User: The target is a phage integrase N-terminal SAM-like domain-containing protein from Lactobacillales.

Target sequence: MQLEQLVKEYLLELKLENYSKRTIETYRQHINKFISFYKEEIDTDLDIDNISKIHYKLFISQLLDNSLRATYINAILKSNKALWNYLVLERVLKTSPMDSIKLLKEDKQTLTTFKQGNKEYVKCLENGHLFRC

Starting nanobody, numbered sequentially: QVQLVESGGGLVQAEGSLRLSCLVSGDVFNVIPMGWYRQAPGKQREFVARIPPKRPPQYADSVRGRFTISKDNSKKTLYLQMGSLQPEDTAVYYCRLLSYGRYWGQGTQVTVSS

Advisor: Every structure and change in binding described here is predicted, not measured.

User: What does p.Pro53Phe + p.Tyr100Asn do to the nanobody?

Advisor: The predicted effect is negative. Neither the starting design nor this CDR2 and CDR3 mutant docks reliably, so contacts cannot explain why.

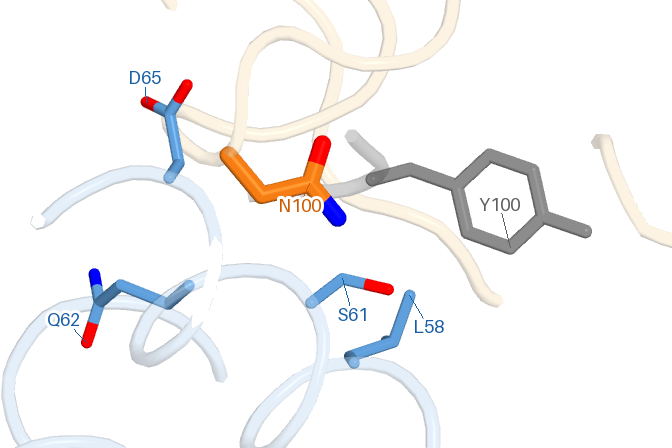
p.Tyr100Asn, parent overlaid, with the old side chain gray, the new orange, and target Leu58, Ser61, Gln62 and Asp65 blue. These views use one predicted model apiece and draw its polar contacts as dashes; a bond that most other predictions lack is treated as absent in the text.

User: And p.Arg50Tyr + p.Lys54His + p.Arg55Asn?

Advisor: This is expected to be a weaker binder. CDR2 loses positive charge, but without a trustworthy pose the cause is unknown.

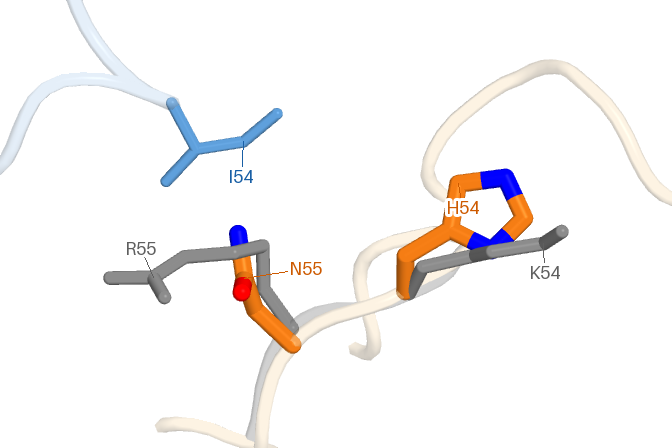
p.Arg55Asn and p.Lys54His with target Ile54, parent overlaid.

User: What about p.Val28Ile + p.Pro33Ala + p.Lys54Tyr?

Advisor: The modelled interface deteriorates. These CDR1 and CDR2 substitutions leave the nanobody's placement unresolved.

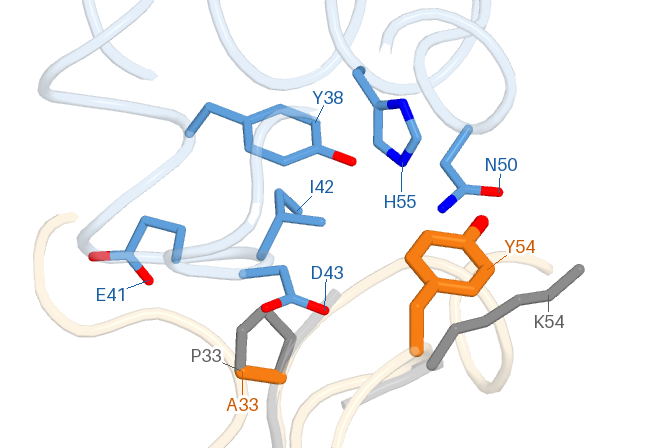
p.Lys54Tyr and p.Pro33Ala with target Glu41, Ile42 and Asp43, parent overlaid.

User: How does p.Arg55Val + p.Leu98Thr + p.Ser99Lys fare?

Advisor: Its predicted effect is negative, with no dependable contacts to interpret in either CDR2 or CDR3.

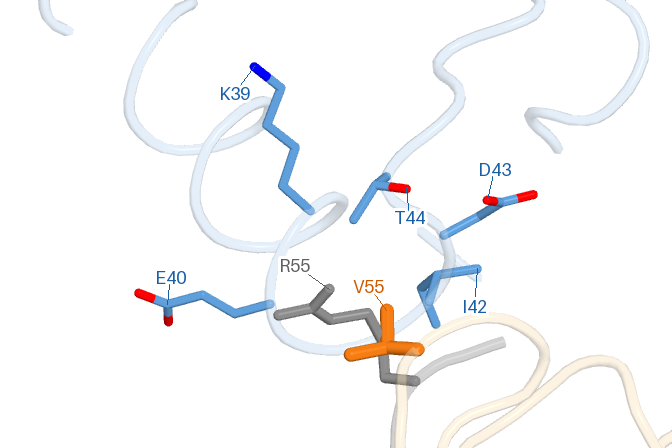
p.Arg55Val with target Ile42, Asp43 and Thr44.

User: And p.Pro53Ser + p.Arg55Ser?

Advisor: Weaker binding is expected. Two small polar residues in CDR2 yield no convincing pose, and the starting design remains the parent.

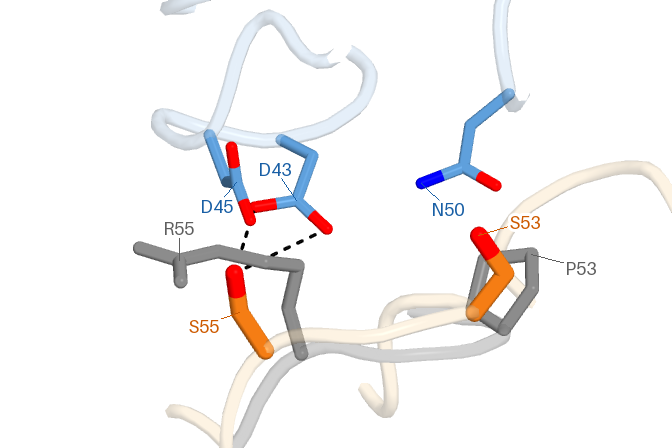
p.Arg55Ser and p.Pro53Ser with target Asp43, Asp45 and Asn50, parent overlaid.

User: What about p.Arg55Ser + p.Tyr100Asn?

Advisor: The modelled interface improves, making this mutant the parent. A credible pose appears: binder Ser55 hydrogen-bonds to target loop residues Asp43 and Thr44, and its backbone also bonds to Asp43. Binder Asn100 only grazes target Glu41 and Gln62. Each substitution appears earlier in a losing mutant that also replaces binder Pro53, so neither can be credited alone.

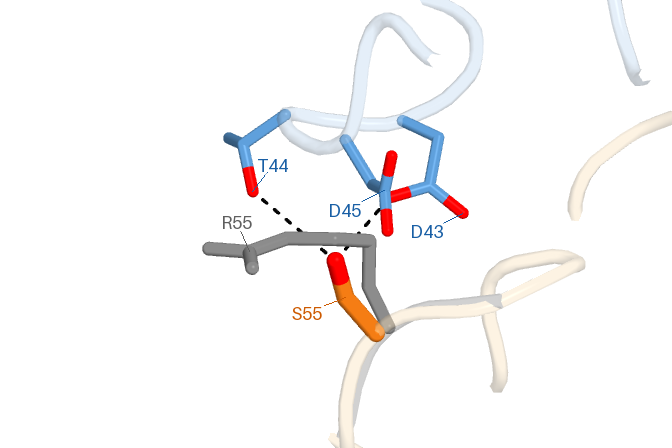
p.Arg55Ser with target Asp43, Thr44 and Asp45, parent overlaid.

User: What does p.Ile32Val + p.Pro33Ala + p.Pro53Phe do?

Advisor: The predicted effect is positive, and all three carry forward. Binder Val32 still rests against target Ile42. Where the prolines only packed, binder Ala33 and Phe53 form backbone-to-backbone hydrogen bonds with target Glu41 and Ile42, respectively. Proline lacks an amide hydrogen, so replacing it plausibly permits this pairing. The new ring lies against target Ile42 and His55.

The pose also shifts: binder Arg50 and Ser99 gain hydrogen bonds to target Glu40, while binder Ser55 loses its bond to target Thr44.

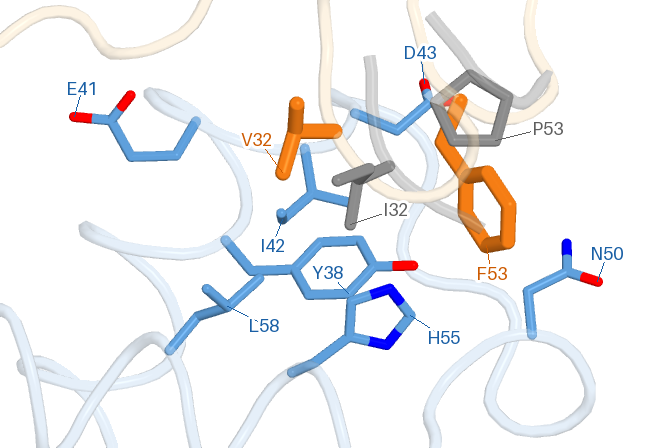
p.Pro53Phe and p.Ile32Val with target Glu41, Ile42 and His55.

User: And p.Val28Ile + p.Ser99Lys + p.Gly101Ser?

Advisor: This is expected to be a stronger binder and becomes the parent. Binder Lys99 trades serine's side-chain hydrogen bonds to target Glu40 and Glu41 for a salt bridge with Glu40, and binder Asn100 gains a hydrogen bond to target Glu41. Binder Ile28 still touches target Leu58, while binder Ser101 has no lasting contact. Complementing the acidic patch may help, though no substitution is isolated.

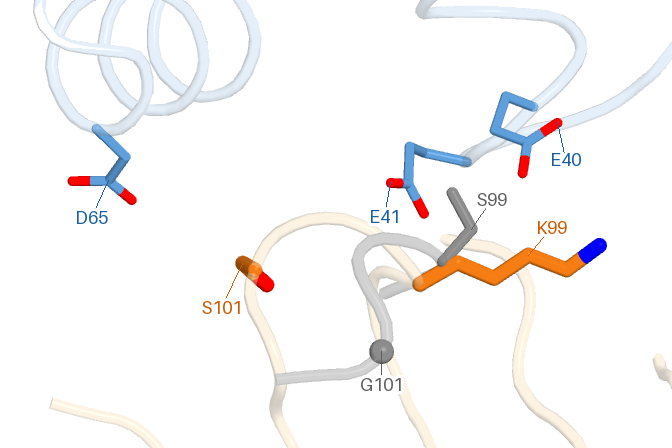
p.Ser99Lys and p.Gly101Ser with target Glu40, Glu41 and Asp65.

User: How about p.Lys54Tyr + p.Asn100Phe?

Advisor: The modelled interface deteriorates sharply, leaving no reliable pose. In the parent, binder Lys54 lies against target Asn50 and binder Asn100 hydrogen-bonds to target Glu41. Phenylalanine cannot make that side-chain bond, though either aromatic could be responsible.

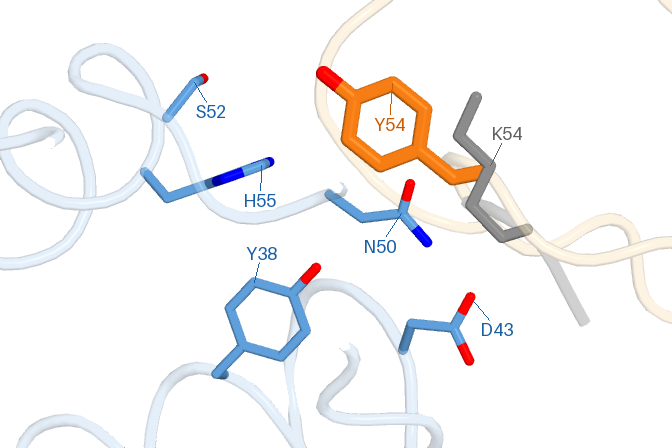
p.Lys54Tyr with target Asp43, Asn50 and His55.

User: What about p.Arg50Glu + p.Phe53Leu + p.Ser101Leu?

Advisor: The predicted effect is roughly neutral, so the parent stays. Binder Glu50 loses arginine's bond to the target Glu40 backbone. Binder Leu53 keeps its backbone pairing with target Ile42 but no longer reaches target Asn50 or His55. Meanwhile, binder Leu101 gains packing against target Gln62 and Asp65, and binder Asn100 bonds to that glutamine. Gains and losses may cancel.

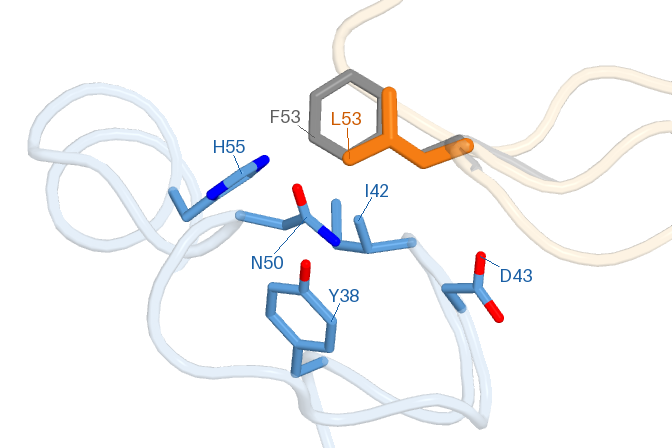
p.Phe53Leu with target Ile42, Asn50 and His55.

User: And p.Val32Pro + p.Ser55Arg?

Advisor: A much weaker binder is expected, and its placement becomes uncertain. Proline may distort CDR1 where valine meets target Ile42, while arginine, despite its complementary charge, may be too bulky for serine's place beside target Asp43.

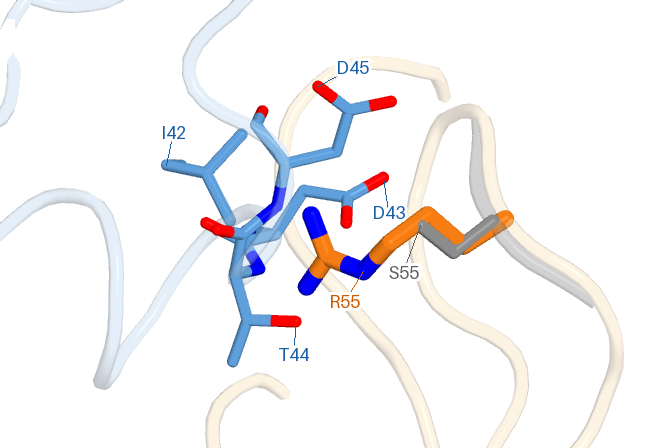
p.Ser55Arg overlaid on the parent's pose, with target Ile42, Asp43, Thr44 and Asp45.

User: What does p.Pro52Ile + p.Ser55Asp + p.Asn100Phe do?

Advisor: The predicted effect is strongly negative, with no dependable pose. Binder Pro52 and Ser55 both contact target Asp43 in the parent, so an incoming aspartate may be repelled. Phenylalanine again removes the amide that bonds to target Glu41.

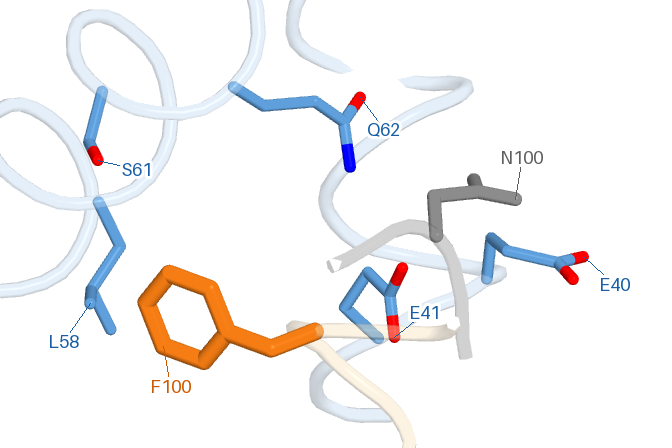
p.Asn100Phe overlaid on the parent's pose, with target Glu41, Leu58 and Gln62.

User: How does p.Ser55Met + p.Lys99Leu + p.Ser101Asn fare?

Advisor: The modelled interface deteriorates greatly. Binder Met55 lies against target Asp43 and Asp45 but lacks serine's hydroxyl bond, and binder Leu99 forfeits the salt bridge to target Glu40. Binder position 101 still has no steady partner. The backbone bonds persist, suggesting that polar side chains matter on this acidic surface.

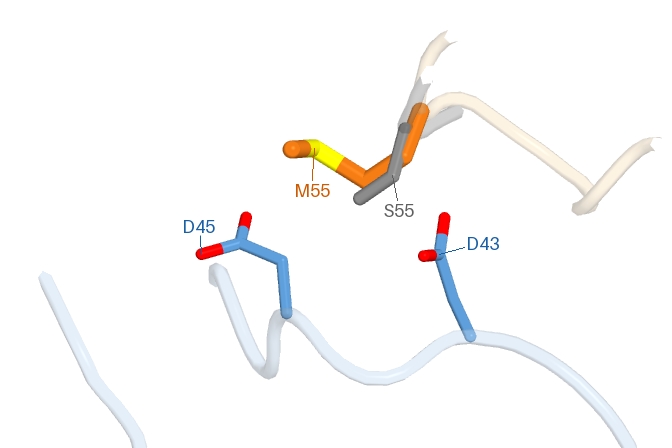
p.Ser55Met with target Asp43 and Asp45.

User: And p.Ile28Tyr + p.Pro52Gly + p.Ser55Gln?

Advisor: This is expected to be a far weaker binder. Binder Tyr28 retains contact with target Leu58, but binder Gly52 loses most of proline's packing against target Asp43. Binder Gln55 exchanges the side-chain bond to that aspartate for bonds to target Thr44. The contacts hardly explain so large a drop, though glycine may loosen CDR2.

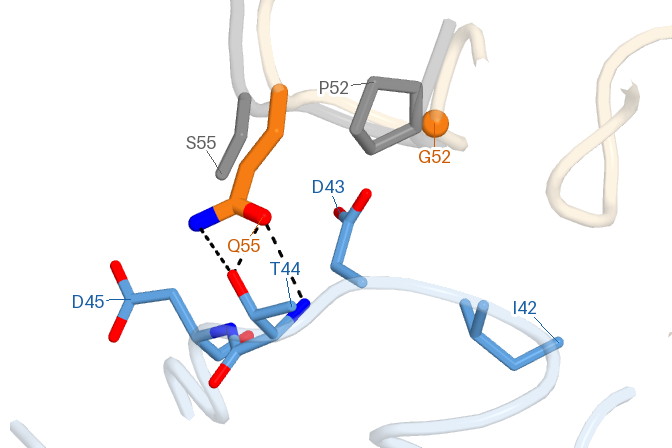
p.Ser55Gln and p.Pro52Gly with target Ile42, Asp43, Thr44 and Asp45.

User: What about p.Ile28Phe + p.Val32Tyr + p.Leu98Tyr?

Advisor: The modelled interface improves, and these substitutions are kept. Binder Phe28 reaches target Ile54 as well as Leu58, and binder Tyr32 extends from target Ile42 to Glu41 and Leu58. Binder Tyr98 meets target Glu41, as leucine does. Nearby, binder Val31 trades target Ile54 and His55 for Leu58, and binder Ala33 loses its packing against target Ile42. The larger rings plausibly cover the hydrophobic patch better, but their separate contributions are unknown.

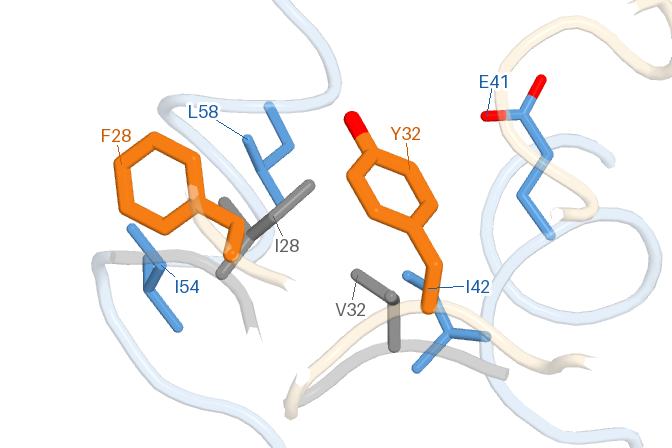
p.Val32Tyr and p.Ile28Phe with target Glu41, Ile42, Ile54 and Leu58.

User: Which design is best overall?

Advisor: That last mutant, which has a confidently modelled interface and is expected to bind far more strongly than the start.

Its sequence: QVQLVESGGGLVQAEGSLRLSCLVSGDFFNVYAMGWYRQAPGKQREFVARIPFKSPPQYADSVRGRFTISKDNSKKTLYLQMGSLQPEDTAVYYCRLYKNSRYWGQGTQVTVSS

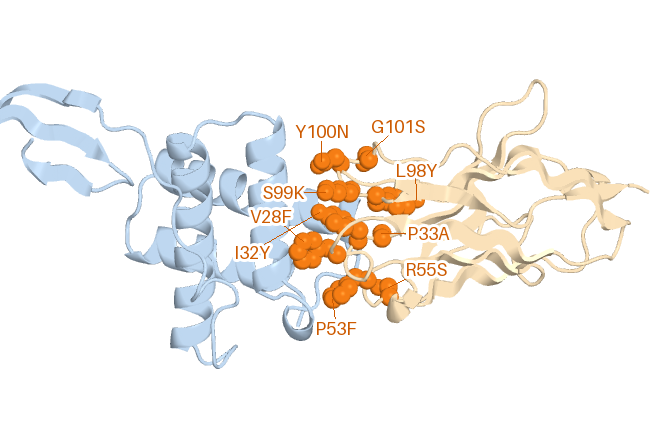
The final complex, target pale blue and binder pale orange, with side chains that differ from the start as orange spheres.

User: What does this target want from a binder?

Advisor: The predictions favor backbone hydrogen bonds to target Glu41, Ile42 and Asp43 from binder positions 33, 53, 54, 55 and 100. They also favor aromatics at binder positions 28, 32 and 53, together covering target Ile42, Ile54, His55 and Leu58.

Along the acidic stretch, they favor the binder's rigid Pro52 and small, polar Ser55 at target Asp43, with binder Tyr98 and Asn100 at target Glu41. Binder Lys99 suits the local charge, although its salt bridge is not among the final contacts.

They argue against proline at binder positions 32, 33 and 53, long or acidic side chains at 55, phenylalanine at 100 and tyrosine at 54. Each preference is an inference from substitutions made in combination.